Engineer: The target is an XRE family transcriptional regulator from Paenibacillus mucilaginosus.

Target sequence: MVGVKKAVIKKEVLLSEMKRKKVLSMKELASNTGISQSTLSLIMNGKRSPGSKVIGSMIAYFECSFERLFFYDTPLTKVNNK

Starting minibinder sequence: MSLKEIVKKLKKIHKKLINAEKELRDLAYALVGYDEGNAVRVAEIVDEILNAEDDLAFVIEKLEEKVKKLEQ

Predicted complex (target, then binder):
């Protein structure tokens, strides 16, 4: 089931990690990670799920665990959410 | 074909990839109840498309910067 789930970024944690690395803008983060600003914006706004390459790039850049920056969003229809 | 025209066509293709990825993801979810192993394989294909979408978005952004410089 994990392989079908969508990863979701923890916005507040990302902002905290950017402060720790002294990264002051999404433009600077984009430049440092090789991820487009548009992709980062969509992920931050919840309009796009990060793929494995984006996840790997961010984890490598911030030197942190997946669980620090991300969680998996499980579809509730499968767990009979009424 | 001008660079500006190339960028316009790349953006159109990028939108098609996004739409295909969304449809394929929905089918991966639906497939779980019938064949979980192949649902995972389809989800892995979705991830490959997501990575391609992100790489293409980066290429488009860089080319847009170049179009602006050429128009100066």
């Amino acid at each position: 089931m994990v392989g079908v789930k969508k990863a979701v970024i923890k916005k507040e944690v990302l902002l905290s990690e950017m402060k720790r690395k002294k990264v002051l803008s999404m433009k600077e983060l984009a430049s440092n990670t090789g991820i487009s600003q548009s992709t980062l914006s969509l992920i931050m706004n919840g309009k796009r799920s990060p793929g494995s390459k984006v996840i790997g790039s961010m984890i490598a850049y911030f030197e942190c665990s997946f669980e620090r920056l991300f969680f998996y969003d499980t579809p509730l229809t499968k767990v009979n959410n009424k | 074909m001008s660079l500006k025209e190339i960028v316009k066509k790349l953006k159109k293709i990028h939108k098609k990839l996004i739409n295909a990825e969304k449809e394929l993801r929905d089918l991966a979810y639906a497939l779980v109840g019938y064949d979980e192993g192949n649902a995972v394989r389809v989800a892995e294909i979705v991830d490959e498309i997501l990575n391609a979408e992100d790489d293409l978005a980066f290429v488009i952004e860089k080319l847009e910067e170049k179009v602006k410089k050429l128009e100066q």

Analyst: All structures and binding outcomes here are computed predictions, and none has been measured.

Engineer: What's the verdict on D47E/E61D in the binder?

Analyst: Neutral. Predicted binding is about unchanged, so the starting design stays the parent. E47 keeps a hydrogen bond to the backbone of target S52 but loses the one to its side chain, and the shorter D61 only grazes target S36, Q37 and S38. New contacts from binder K22 to target K47 and binder E36 to target M1 may compensate.

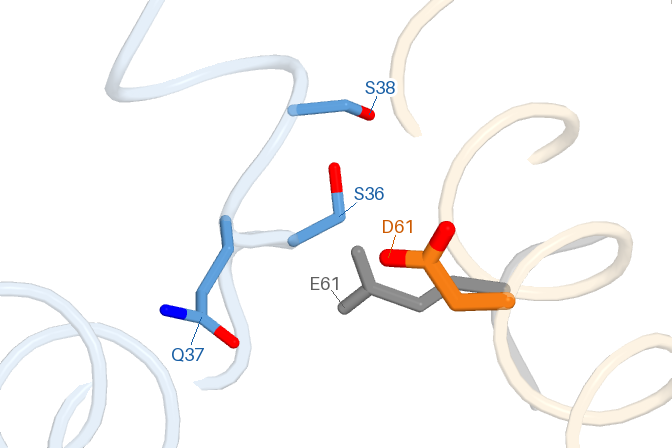
E61D beside target S36, Q37 and S38, with the old side chain gray, the new one orange and target residues blue. These views use one predicted model apiece and draw its polar contacts as dashes; the text counts only contacts that most of the models share.

Engineer: Will V32L/E36W let the binder engage the target more strongly?

Analyst: No, far less strongly, by prediction. In the parent, V32 rests against target V4 and E36 brushes target M1. The variant has no reliable pose, so crowding by the two larger side chains is only a guess.

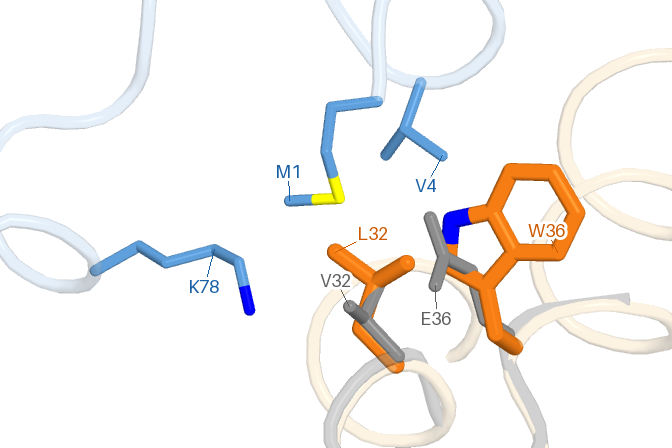
V32L/E36W overlaid on the parent's pose, near target M1, V4 and K78.

Engineer: True or false: the D47E/D54H variant binds less tightly than the parent.

Analyst: True, it is predicted to bind much less tightly. The parent's D54 hydrogen-bonds to target T39 and forms a salt bridge with target R48. The variant can't be placed with confidence, but since D47E is tolerated alongside E61D, suspicion falls on the histidine ring fitting poorly here.

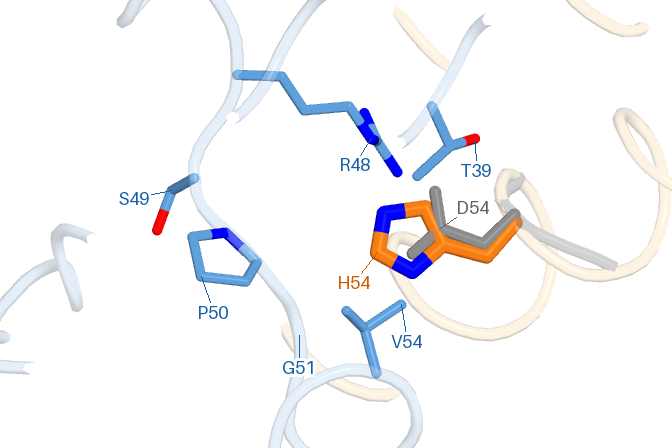
D54H overlaid on the parent's pose, among target T39, R48, S49, P50, G51 and V54.

Engineer: What's the verdict on R25K/N51D?

Analyst: Unfavourable, with weaker predicted binding and no dependable pose. The parent's R25 hardly meets the target, while its N51 hydrogen-bonds to target S52 and the K53 backbone. Aspartate replaces a neutral amide with a charge, which may suit that spot poorly, though either mutation could be responsible.

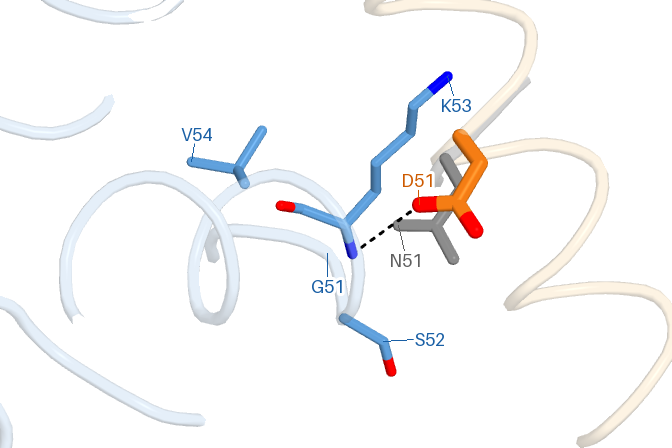
N51D beside target G51, S52, K53 and V54.

Engineer: Will D54N/E61D make the binder hold on more strongly?

Analyst: No, less strongly in the model, and the pose is uncertain. Asparagine can't keep binder D54's salt bridge to target R48 and may offer nothing in exchange. Shortening binder E61 could also cost its hydrogen bond to the backbone of target Q37.

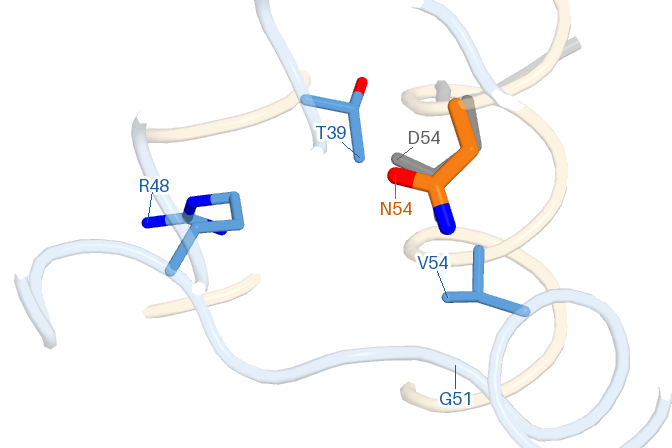
D54N with target T39, R48, G51 and V54.

Engineer: True or false: E53Y/E61T binds less tightly than the parent.

Analyst: True, its computed binding is weaker. The parent's E53 pairs with the positive charge of target R48, and its E61 lies against target S36 and Q37. Tyrosine lacks the charge and threonine the reach, but without a trustworthy pose those remain possible explanations.

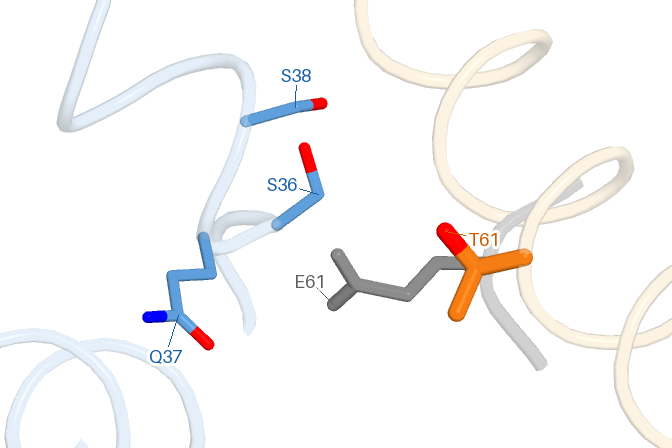
E61T next to target S36, Q37 and S38.

Engineer: What's the verdict on A57L/F58Y?

Analyst: Neutral, with similar predicted binding, so the parent stays. Binder L57 settles against target S38, which alanine only skims. Binder Y58 keeps the phenylalanine's contact with target S36 but loses target G34. The gain and loss may cancel.

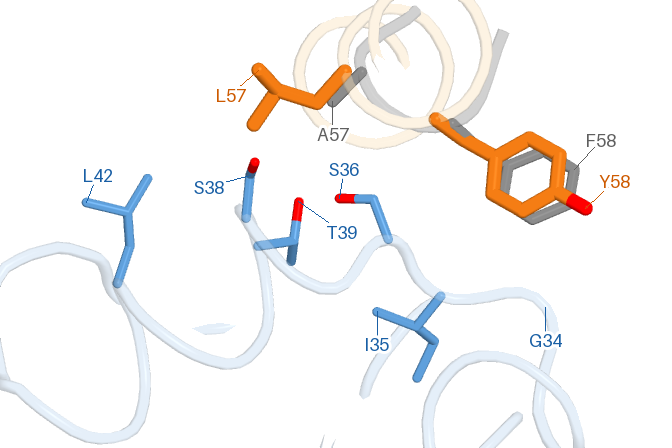
A57L/F58Y near target G34, I35, S36, S38, T39 and L42.

Engineer: Will I18M/D47N let the binder engage more strongly?

Analyst: Yes, far more strongly by prediction, and it becomes the parent. Binder I18 has no steady target contact, whereas the longer, flexible M18 reaches target L42 and R48. Binder N47 keeps the hydrogen bonds to the backbone and side chain of target S52, so these need no negative charge. Binder L50 also gains contact with target S49, while binder F58 leaves target S36. The added packing plausibly helps, but neither mutation is isolated.

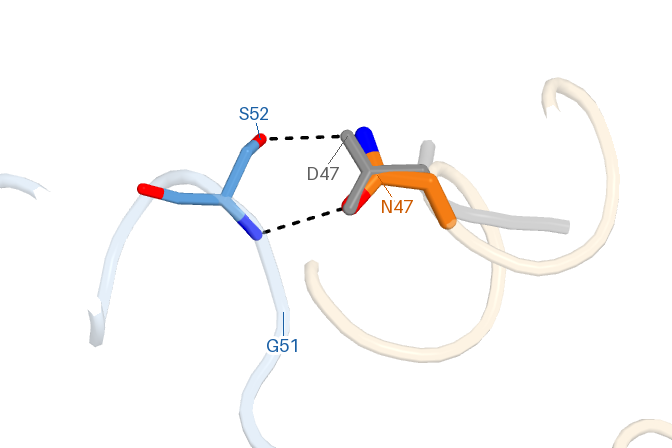
D47N beside target G51 and S52.

Engineer: True or false: L50K/D55A binds less tightly than this new parent.

Analyst: True, predicted binding falls sharply, and no reliable pose emerges. The parent's L50 lies over target S49 and G51, and its D55 forms a salt bridge with target K53. Alanine removes that charge pair, while lysine brings a positive charge near target R48. Either could hurt.

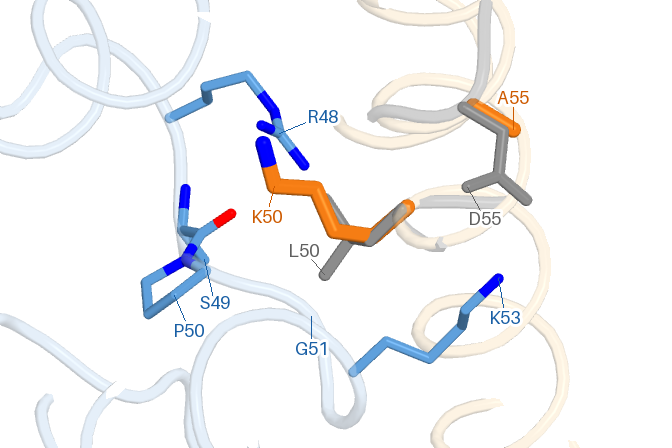
L50K/D55A overlaid on the parent's pose, with target R48, S49, P50, G51 and K53.

Engineer: What's the verdict on Y29S/D54S?

Analyst: Unfavourable, with much weaker binding expected. The parent's Y29 nestles against target V4, K5, T74 and P75 and hydrogen-bonds to nearby backbone, while its D54 engages target T39, R48 and V54. Serine is probably too small to replace them, though the variant's placement is too uncertain to show that.

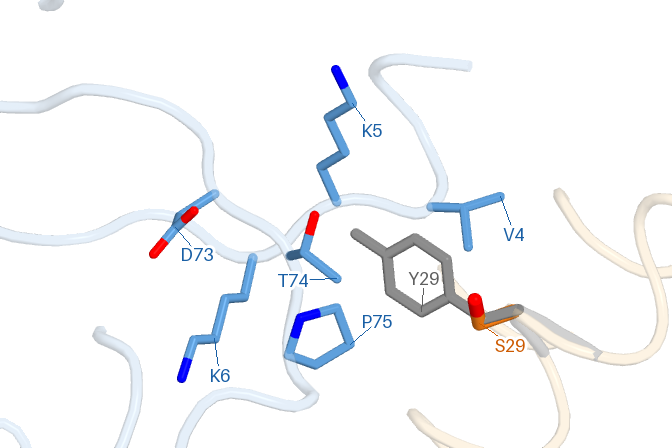
Y29S overlaid on the parent's pose, among target V4, K5, K6, D73, T74 and P75.

Engineer: Will V32A/E53V strengthen the binder's hold?

Analyst: No, the modelled hold is weaker. Binder A32 touches target M1 instead of V4, and binder V53 gives up the salt bridge, scarcely reaching target R48. Hydrogen bonds from binder L50 to target R48 and binder D54 to target T39 also go. Those losses seem to outweigh a new one from binder R25 to the backbone of target K5.

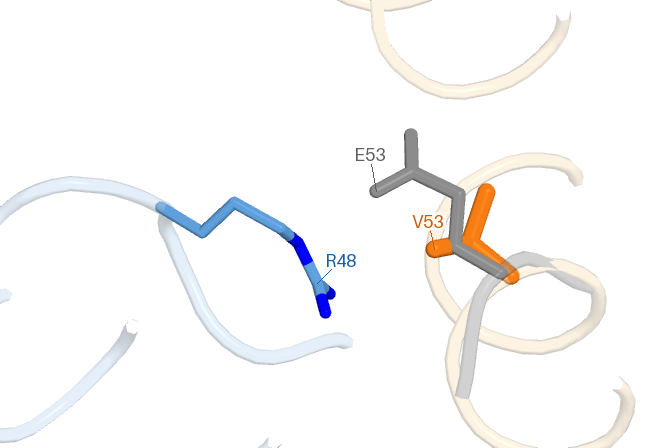
E53V beside target R48.

Engineer: True or false: V40I/N47S binds less tightly than the parent.

Analyst: True, far less tightly in the prediction. Binder I40, like the valine, only brushes the target. Binder S47 loses the asparagine's hydrogen bonds to target S52, probably because it is too short. Packing also disappears between binder M18 and target R48, and between binder L50 and target S49.

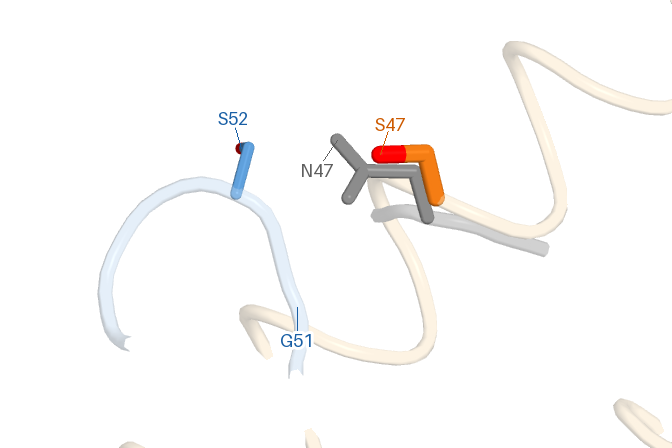
N47S with target G51 and S52.

Engineer: What's the verdict on V40E/D54Q?

Analyst: Favourable: predicted binding improves greatly, and this becomes the parent. Where binder V40 only grazes target V4, E40 hydrogen-bonds to the backbone of target M1. Binder Q54 trades the aspartate's bonds with target T39 and R48 for hydrogen bonds to the backbone of target S49 and G51, fitting against target T39, P50 and V54. Glutamine reaches farther and can both donate and accept hydrogen bonds, which may suit this loop. Target R48 meanwhile gains a salt bridge with binder E21 and a hydrogen bond with the backbone of binder M18. The credit belongs to the mutations as a pair.

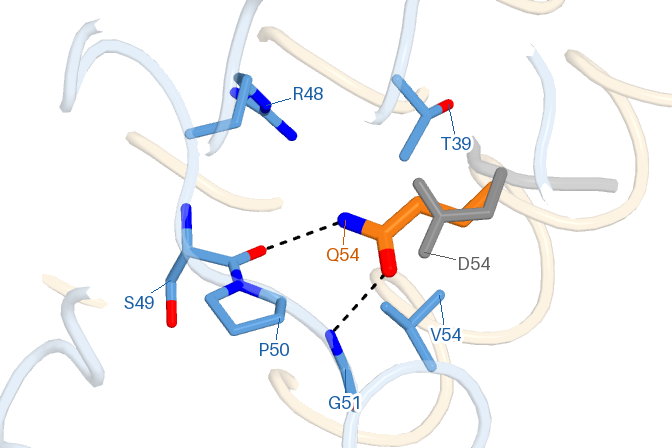
D54Q among target T39, R48, S49, P50, G51 and V54.

Engineer: Will V32A/A39S let the binder engage more strongly?

Analyst: No, computed binding is far weaker. The parent's V32 now rests on target M1, and its A39 skims target V4. Neither replacement keeps a steady contact, and the pose shifts, costing hydrogen bonds from binder M18 and R25 and the contact between binder Y29 and target T74. These small contacts may help position the whole binder.

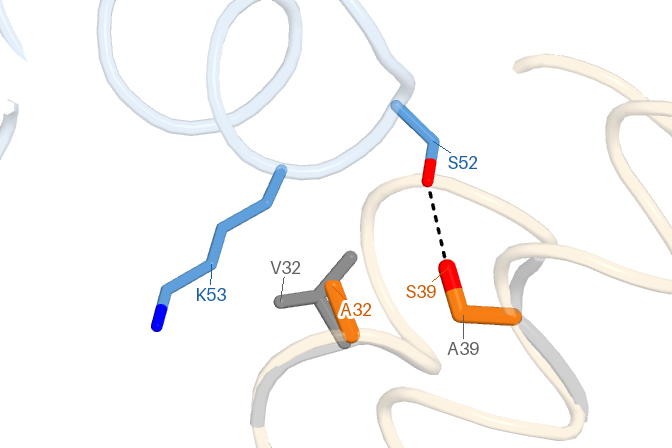
V32A/A39S with the parent overlaid on the variant's pose, showing target S52 and K53.

Engineer: True or false: N51E/Q54D binds less tightly than the parent.

Analyst: True, much less tightly, as modelled. Binder E51 keeps its hydrogen bonds to the target backbone but loses the one to the side chain of target S52. Binder D54 recovers its bonds with target T39 and R48 but loses those to the backbone of target S49 and G51. This suggests the restored salt bridge is worth less than what the two amides provide.

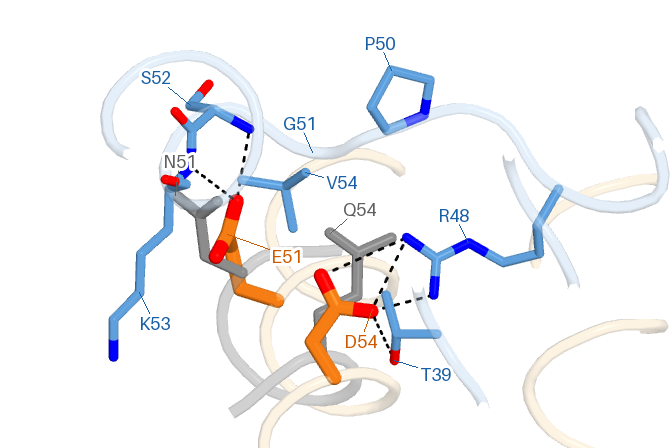
N51E/Q54D with target T39, R48, P50, G51, S52, K53 and V54.

Engineer: What's the verdict on V32W/F58Q?

Analyst: Unfavourable, with far weaker predicted binding. Tryptophan may be too bulky beside target M1, and glutamine removes the binder ring that covers target G34, I35 and S36. With no dependable pose, the contacts can't settle the cause.

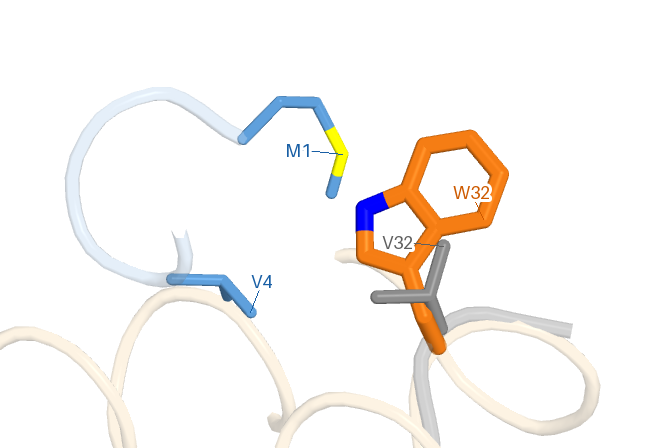
V32W overlaid on the parent's pose, near target M1 and V4.

Engineer: Which design comes out best overall?

Analyst: The one carrying I18M/V40E/D47N/D54Q. It has a confidently modelled interface and is predicted to bind far better than the start.

Final sequence: MSLKEIVKKLKKIHKKLMNAEKELRDLAYALVGYDEGNAERVAEIVNEILNAEQDLAFVIEKLEEKVKKLEQ

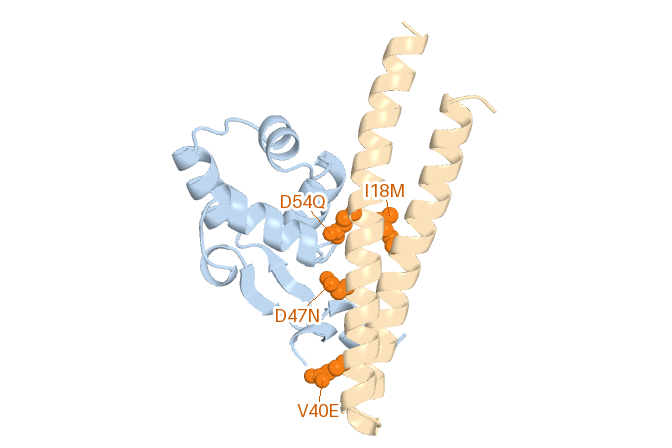
The whole final complex, with the target pale blue, the binder pale orange and the I18M/V40E/D47N/D54Q side chains as orange spheres.

Engineer: So what does this target want from a binder?

Analyst: The predictions favor neutral amides facing the target's S49 to K53 stretch, where a loop enters a helix and backbone is available for hydrogen bonding. Binder N47, N51 and Q54 fill that role. Acidic side chains suit the flanks, with binder E21 and E53 pairing with target R48, and binder D55 with target K53. Binder M18 and L50 add nonpolar packing along the same loop.

At the target's N-terminus, the favored design has aromatic Y29 and compact A28, V32 and A43 for packing, with its long polar R25 and E40 reaching target backbone. Over target G34 to Q37, it places a ring at F58 and a glutamate at E61.

The predictions disfavor variants that enlarge or shrink binder V32, put serine at binder 29 or 47, charge binder 50 or 51, remove the acid at binder 53 or 55, or use histidine or a side chain shorter than glutamine at binder 54. Because the mutations all come in pairs, each single-position preference is an inference.